Side-chain changes in a minibinder against a PemK-like protein

The target is a PemK-like protein from Bacteroidota.

Target sequence: MFTPGNILYFTPFYFKNGAASKNKYFIVLKDIDGQLILASLPTSKIYLPHRVPEDHGCVEVPEGCINCYLFVRDRIIGKNGFTFPVLTAIYGQEIDMYDKHVIQDQYPLENVHYKVLDCLLPNELDEVLYCLRNSSSVKRKYKKIL

Starting binder sequence: MTLKEVFKEFEKIFDGKEFLTKEDKERIKSLRKEALKLLREAKGDNEAVEWLLKLIENDDPDDEDFDLEWAKRQYKQLKFAEKILKGEIKLN

Here is the predicted structure of the unmutated complex.
């Protein structure tokens, strides 16, 4: 199921705008009456100003209105020991909302259409949500419900 | 219009304002569209700028009613993209 904290891997994910499908990681941030707030994880490449420390946790770049949460490589972040093998980011500006029933209809079979890789440790999910709620860079409609 | 002129037009709209009129919002959408076009024409194969422009485009002014704070954020992000292209800001 698509429960808060779950780390999902779609093979492939079909984008709303019709862009070419790709294998895609998501983290489920919240479920509000069947509306899923998902954080997409871009490629492993991180686009931050050179002077910004690459430490685990919340990063704000006010001059560019960029917000992200960094997962440092090899840190255990999942209940079953999941780690990312490279520095990985959630960008606050790439959060989106999906209707759970639509997602379930499009991707009906776990281990065929998507995998649940792990679930974030509760304190990790809390830190991600705190980062996003307190960012001036995250869309206002998401800040209200995170 | 040049990108410099586009940014000056943004600044004129913001000057002394607490609220945006409907006319201001339509002008901001037009200026945003022009800035994105000019930046895409100038970016070449700069992957960081391409990523940033996609991020800006994803924050669609037609998805919800927007305010002055949102418009200033758009302006700041567009200027940030220009600074990256000029080499004034270096990314990892």
């Amino acid at each position: 199921m698509f429960t808060p904290g779950n780390i999902l891997y779609f093979t492939p994910f079909y984008f709303k705008n019709g862009a070419a499908s790709k294998n895609k990681y998501f983290i489920v941030l919240k479920d509000i009456d069947g509306q899923l707030i998902l954080a997409s994880l871009p490629t492993s490449k991180i686009y931050l100003p050179h002077r910004v420390p690459e430490d685990h946790g919340c990063v704000e770049v006010p001059e560019g209105c960029i917000n992200c949460y960094l997962f440092v490589r090899d840190r255990i972040i999942g209940k079953n020991g999941f780690t990312f093998p490279v520095l990985t980011a959630i960008y606050g500006q790439e959060i989106d909302m999906y209707d759970k029933h639509v997602i379930q209809d499009q991707y009906p079979l776990e281990n065929v259409h998507y995998k649940v890789l792990d679930c974030l440790l509760p304190n990790e999910l809390d830190e991600v949500l705190y980062c996003l709620r307190n960012s001036s860079s995250v869309k206002r409609k998401y800040k209200k419900i995170l | 219009m040049t990108l410099k002129e586009v940014f000056k037009e943004f600044e004129k709209i913001f000057d002394g304002k607490e609220f945006l009129t409907k006319e201001d919002k339509e002008r901001i959408k037009s200026l945003r569209k022009e800035a994105l076009k000019l930046l895409r024409e100038a970016k070449g194969d700069n992957e960081a700028v391409e990523w940033l422009l996609k991020l800006i485009e994803n924050d669609d002014p037609d998805d919800e009613d927007f305010d002055l704070e949102w418009a200033k954020r758009q302006y700041k992000q567009l200027k940030f993209a220009e600074k990256i292209l000029k080499g004034e800001i270096k990314l990892n």

All structures and binding changes described here are computational predictions, not experimental observations.

The first design changes F to Y at position 80, in binder helix 4, where F80 rests against target E63, G64 and I66. Predicted binding is improved, and this becomes the working design. Y80 touches the same residues, while binder L91 loses contact with target L48. The ring's packing is preserved, but the contacts do not show why the added hydroxyl helps.

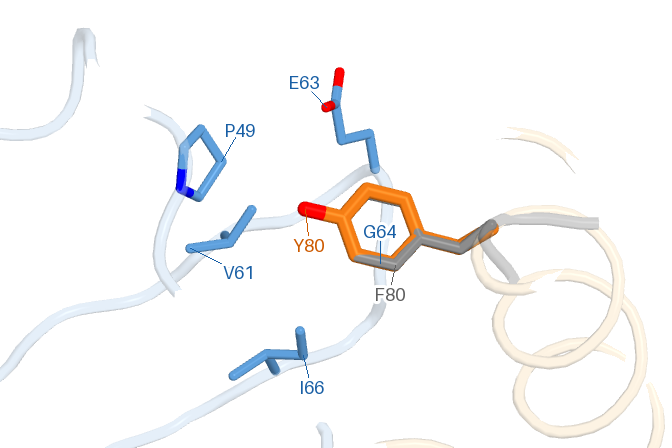
F to Y at position 80, with the old side chain in gray, the new one in orange, and target P49, V61, E63, G64 and I66 in blue. Dashes in these pictures mark polar contacts in a single prediction; the discussion ignores those that don't recur across predictions.

The next design changes D to F at position 67, also in helix 4, where D67 forms a salt bridge with target R140. It comes out ahead in the prediction, and F67 is carried forward. The phenylalanine makes no lasting contact with the target. Instead, binder D59 gains packing against target Q93 and a salt bridge with K139, and the backbone of binder D60 hydrogen bonds to that lysine. Some contacts disappear, including a salt bridge from binder D63 to target K139. The benefit may be indirect, arising from how the preceding loop settles.

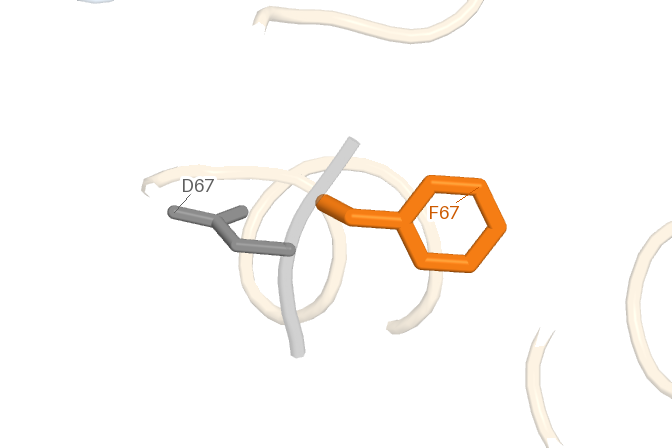
D to F at position 67, with the old binder laid onto the new pose and no target residue near enough to draw.

In helix 3, binder L55 lies against target Q93 and E94. Changing L to A at position 55 greatly reduces predicted binding, and L55 stays. Alanine reaches only Q93, and binder D59 loses its hold on target Q93 and K139, although binder E47 and W51 gain contacts. A methyl group is probably too small to fill the space against these target side chains.

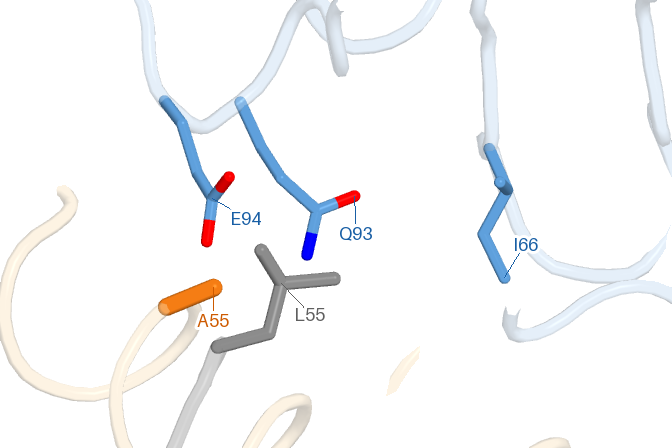
L to A at position 55, beside target I66, Q93 and E94.

One design combines L to H at position 52 with F to L at position 66. Binder L52, in helix 3, only grazes target I66, while binder F66, in the loop before helix 4, lies against target R140 and K144. The pair is far inferior by the score, and neither change is kept. H52 brushes target Y47 and I66, and L66 retains R140 but loses K144. Hydrogen bonds from binder D59 and D62 also go. Either a more polar residue at 52 or the missing ring at 66 could be responsible, and this design alone cannot separate them.

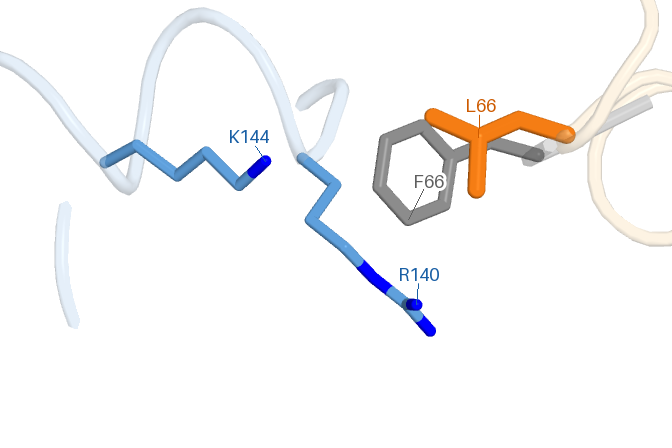
F to L at position 66, with target R140 and K144.

Changing N to L at position 58 replaces a helix 3 residue that has only marginal contact with target N17. Predicted binding is essentially unchanged, so the working design keeps N58. L58 meets target E94, and some packing is gained elsewhere, but binder D59 loses its interactions with target Q93 and K139. These gains and losses may cancel.

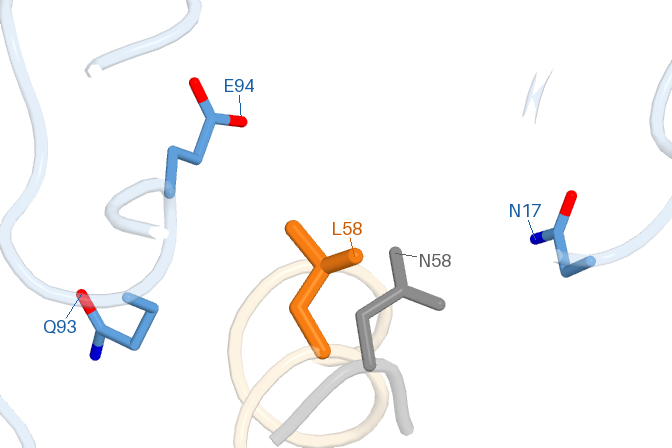
N to L at position 58, near target N17, Q93 and E94.

Another design changes L to Y at position 55, where the leucine contacts target Q93 and E94. It comes out about level in the prediction and is not adopted. Y55 keeps both contacts, reaches target Y91 and hydrogen bonds to Q93 through its backbone, while binder D59 loses its hydrogen bond to Q93. Together with the alanine result, this suggests that the position needs enough bulk to span Q93 and E94, with little to gain beyond leucine.

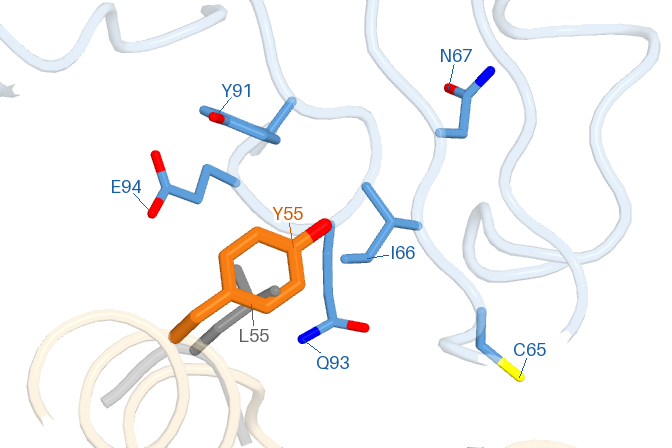
L to Y at position 55, with target residues including I66, Y91, Q93 and E94.

In the working design, binder Y80 sits against target E63 and G64. A change of Y to K at position 80 comes out far behind in the prediction, and Y80 is retained. K80 touches only target I66 and forms no salt bridge with E63, and binder N92 loses its hydrogen bond to target E54. Since phenylalanine and tyrosine both cover E63 and G64, a flat ring probably suits the surface around this glycine better than a flexible, charged chain.

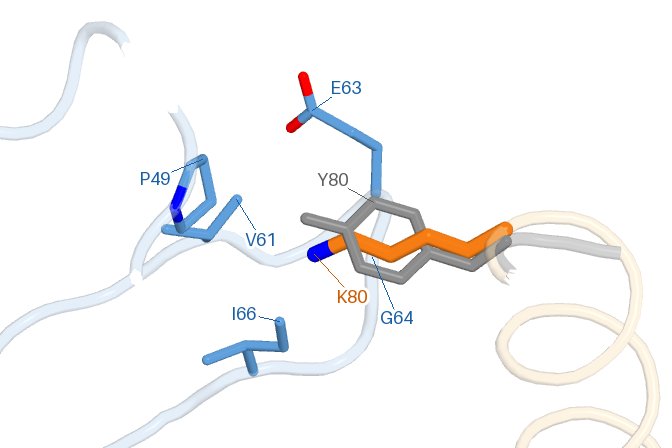
Y to K at position 80, among target P49, V61, E63, G64 and I66.

The next change is R to Y at position 73, in helix 4. Binder R73 contacts target C65 and S137 and lies near the like charge of target K139. Predicted binding is reduced, and the arginine stays. Y73 keeps C65 but exchanges S137 for S136. Neither removing the possible repulsion nor new packing of binder W51 and Y80 on target I66 yields a net benefit. The long, flexible arginine may fit against S137 in a way that a rigid ring cannot.

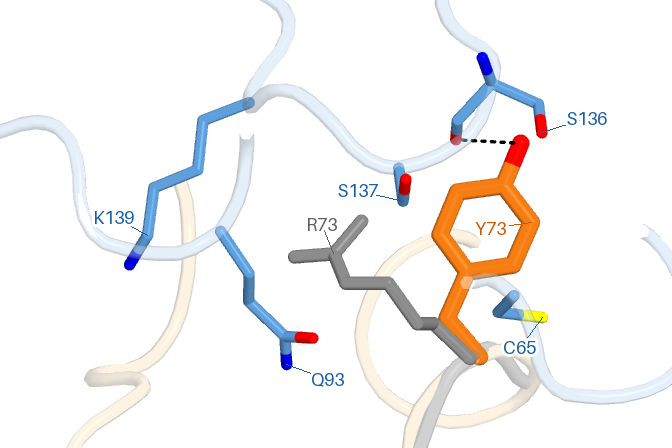
R to Y at position 73, with target C65, Q93, S136, S137 and K139.

A further design pairs D to Q at position 62 with N to K at position 92. Binder D62, in the loop, touches target K139 and hydrogen bonds to the backbone of R140. The binder's terminal N92 hydrogen bonds to target H50 and E54, and through its backbone to K45 and L48. The design is inferior by the score, and both changes are dropped. Q62 still touches K139 but loses the R140 bond. K92 lies along target L48, P49, H50, V52 and E54 and bonds to the backbone there, but gives up the bonds to the K45, H50 and E54 side chains. Short polar residues may fit these sites better, though neither change can be singled out.

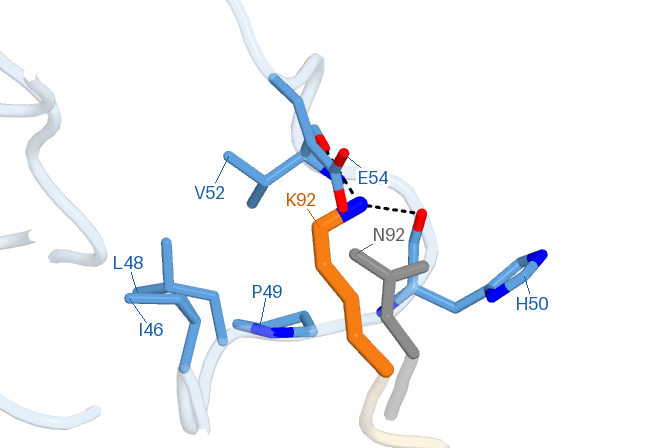
N to K at position 92, alongside target I46, L48, P49, H50, V52 and E54.

The following design pairs K to E at position 76 with K to F at position 90. Binder K76, in helix 4, touches target E63 and C65 and hydrogen bonds to the backbone of P62, while binder K90 shares a backbone hydrogen bond with target H50. The result is superior by the score and becomes the working design. E76 touches only C65, F90 keeps the backbone bond, and binder W51 and Y80 both regain contact with target I66. Closer packing around I66 may explain the gain, but the credit belongs to the pair.

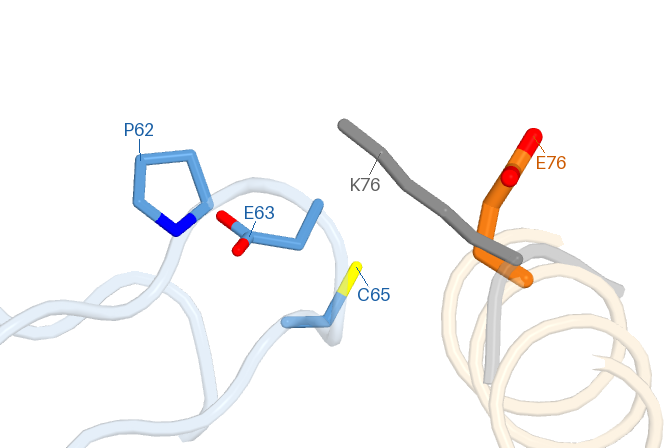
K to E at position 76, next to target P62, E63 and C65.

Binder F90, near the C terminus, meets target H50 only backbone to backbone. With F to Y at position 90, predicted binding is about the same, and F90 remains. Y90 makes the same bond and nothing more, as expected where the main chain supplies the contact.

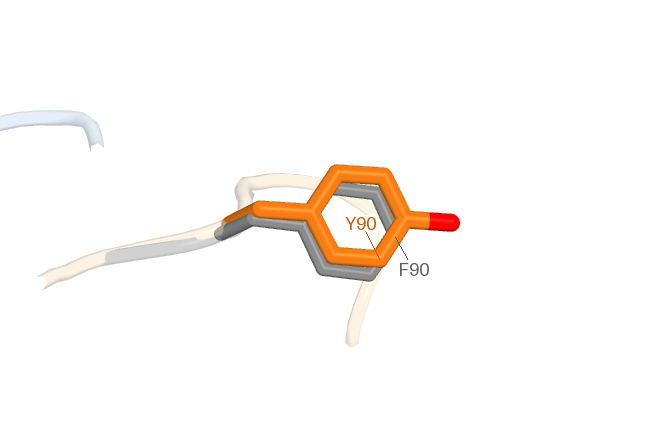
F to Y at position 90, with no target residue close enough to be shown.

The change of F to Y at position 66 alters a ring that now rests on target R140, K141 and K144. This design is level by the score, so F66 is kept. Y66 preserves that packing and adds a hydrogen bond to K144. The extra bond may be worth little because a surface lysine can bond to water just as readily.

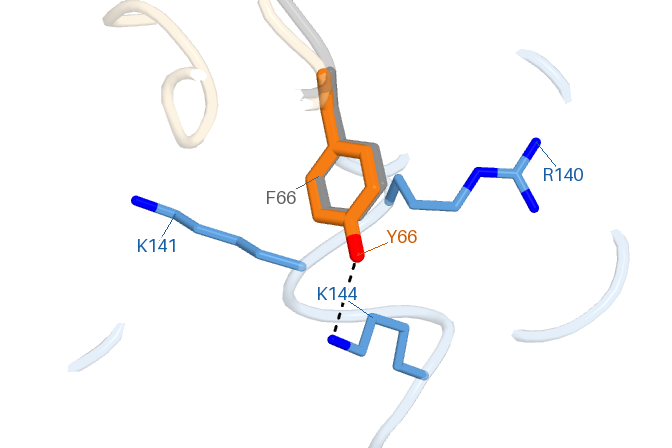
F to Y at position 66, against target R140, K141 and K144.

In helix 4, binder Q74 makes only glancing contact with target Q93. Changing Q to L at position 74 leaves predicted binding effectively unchanged, and the change is not carried forward. L74 has no persistent partner on the target, although binder N58 now touches target E94. Position 74 appears to contribute little to the interface.

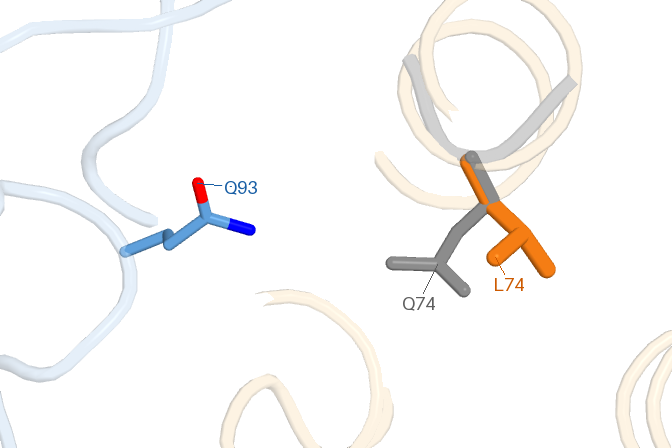
Q to L at position 74, near target Q93.

Another design changes R to N at position 73, where the arginine rests on target C65 and S137. It comes out behind in the prediction and is set aside. N73 keeps C65 and hydrogen bonds to the backbone of target S136, but no longer touches S137. Binder D62 and F66 also lose their packing on target K141. Both tyrosine and asparagine trade S137 for S136, which supports the inference that arginine's reach and shape matter here.

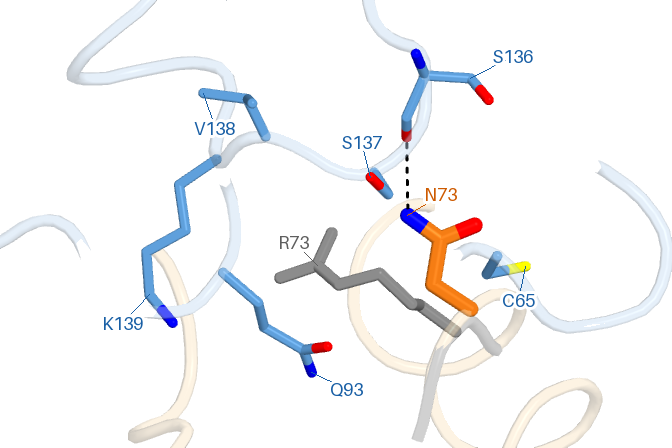
R to N at position 73, with target C65, Q93 and S136 through K139.

Binder D63, in the loop, lies against target K141 and forms a salt bridge with it. After a change of D to E at position 63, predicted binding is reduced, and D63 is retained. E63 in the binder still touches K141, but the salt bridge is gone, as are the hydrogen bonds from binder F90 to target H50 and from binder N92 to target E54. The charge is the same, so the extra methylene probably puts the carboxylate out of position.

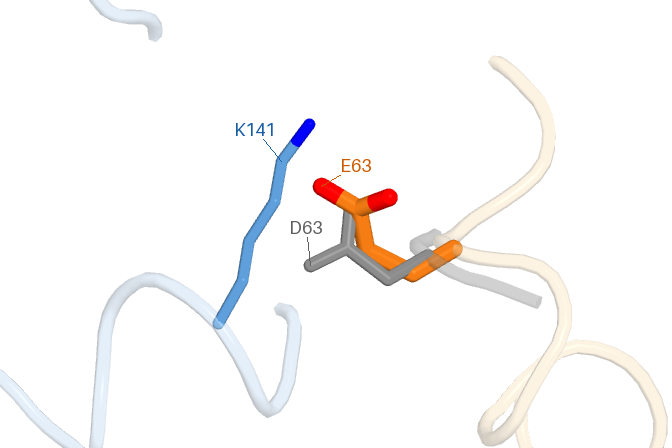
D to E at position 63, beside target K141.

The change of F to L at position 66 is then made alone, replacing the ring that contacts target R140, K141 and K144. Predicted binding is sharply reduced, and F66 stays. L66 reaches only R140, and the contacts of binder E47, W51 and D59 shift as well. This suggests that the same change could account for much of the earlier loss in combination with H52. Tyrosine is tolerated and leucine is not, so the site seems to favor an aromatic ring, which can lie across long basic side chains and attract their positive charges.

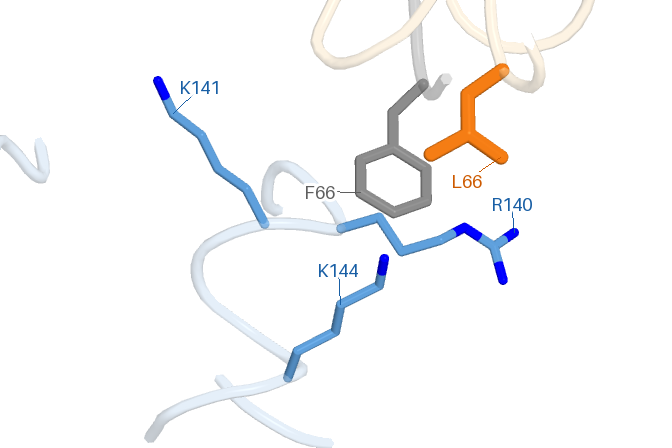
F to L at position 66, with target R140, K141 and K144.

The best design overall carries D to F at position 67, K to E at position 76, F to Y at position 80 and K to F at position 90. It comes out far ahead of the starting binder in the prediction, and its interface is modelled with confidence.

Final binder sequence: MTLKEVFKEFEKIFDGKEFLTKEDKERIKSLRKEALKLLREAKGDNEAVEWLLKLIENDDPDDEDFFLEWAKRQYEQLKYAEKILKGEIFLN

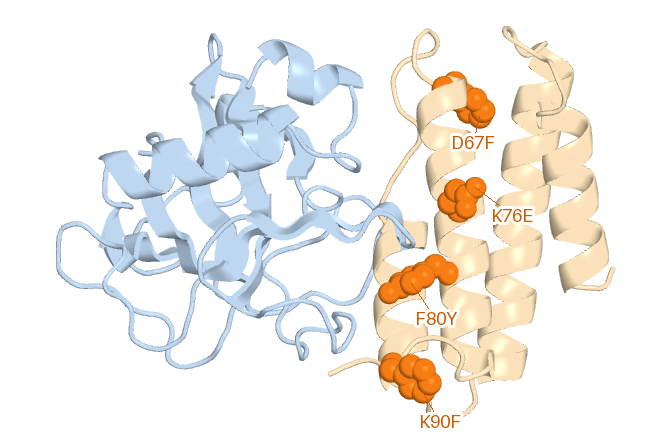
The final complex, with the target in pale blue, the binder in pale orange and the side chains that differ from the start as orange spheres.

Against this target, the predictions favor large side chains at the main packing sites: an aromatic ring at binder position 66 for target R140, K141 and K144, another at 80, preferably tyrosine, for target E63, G64 and I66, and leucine or a bulkier residue such as tyrosine at 55 for target Y91, Q93 and E94. Arginine is preferred at 73, against target C65 and S137. Binder W51, on target Y47, I66 and Y91, and binder Q77, bonded to the backbone of target G64 and C65, also sit in the modelled interface, although neither is varied.

The predictions also favor an acidic binder loop, with D59, D62 and D63 facing target K139 through K141, and a tail whose backbone pairs with target L48 and H50. F67 seems to help indirectly, and E76 and F90 are supported only together. The choices to avoid are alanine at 55, leucine at 66 and lysine at 80, and less severely tyrosine or asparagine at 73, glutamate at 63, and Q62 combined with K92. Adding a contact or a hydrogen bond does not by itself improve predicted binding.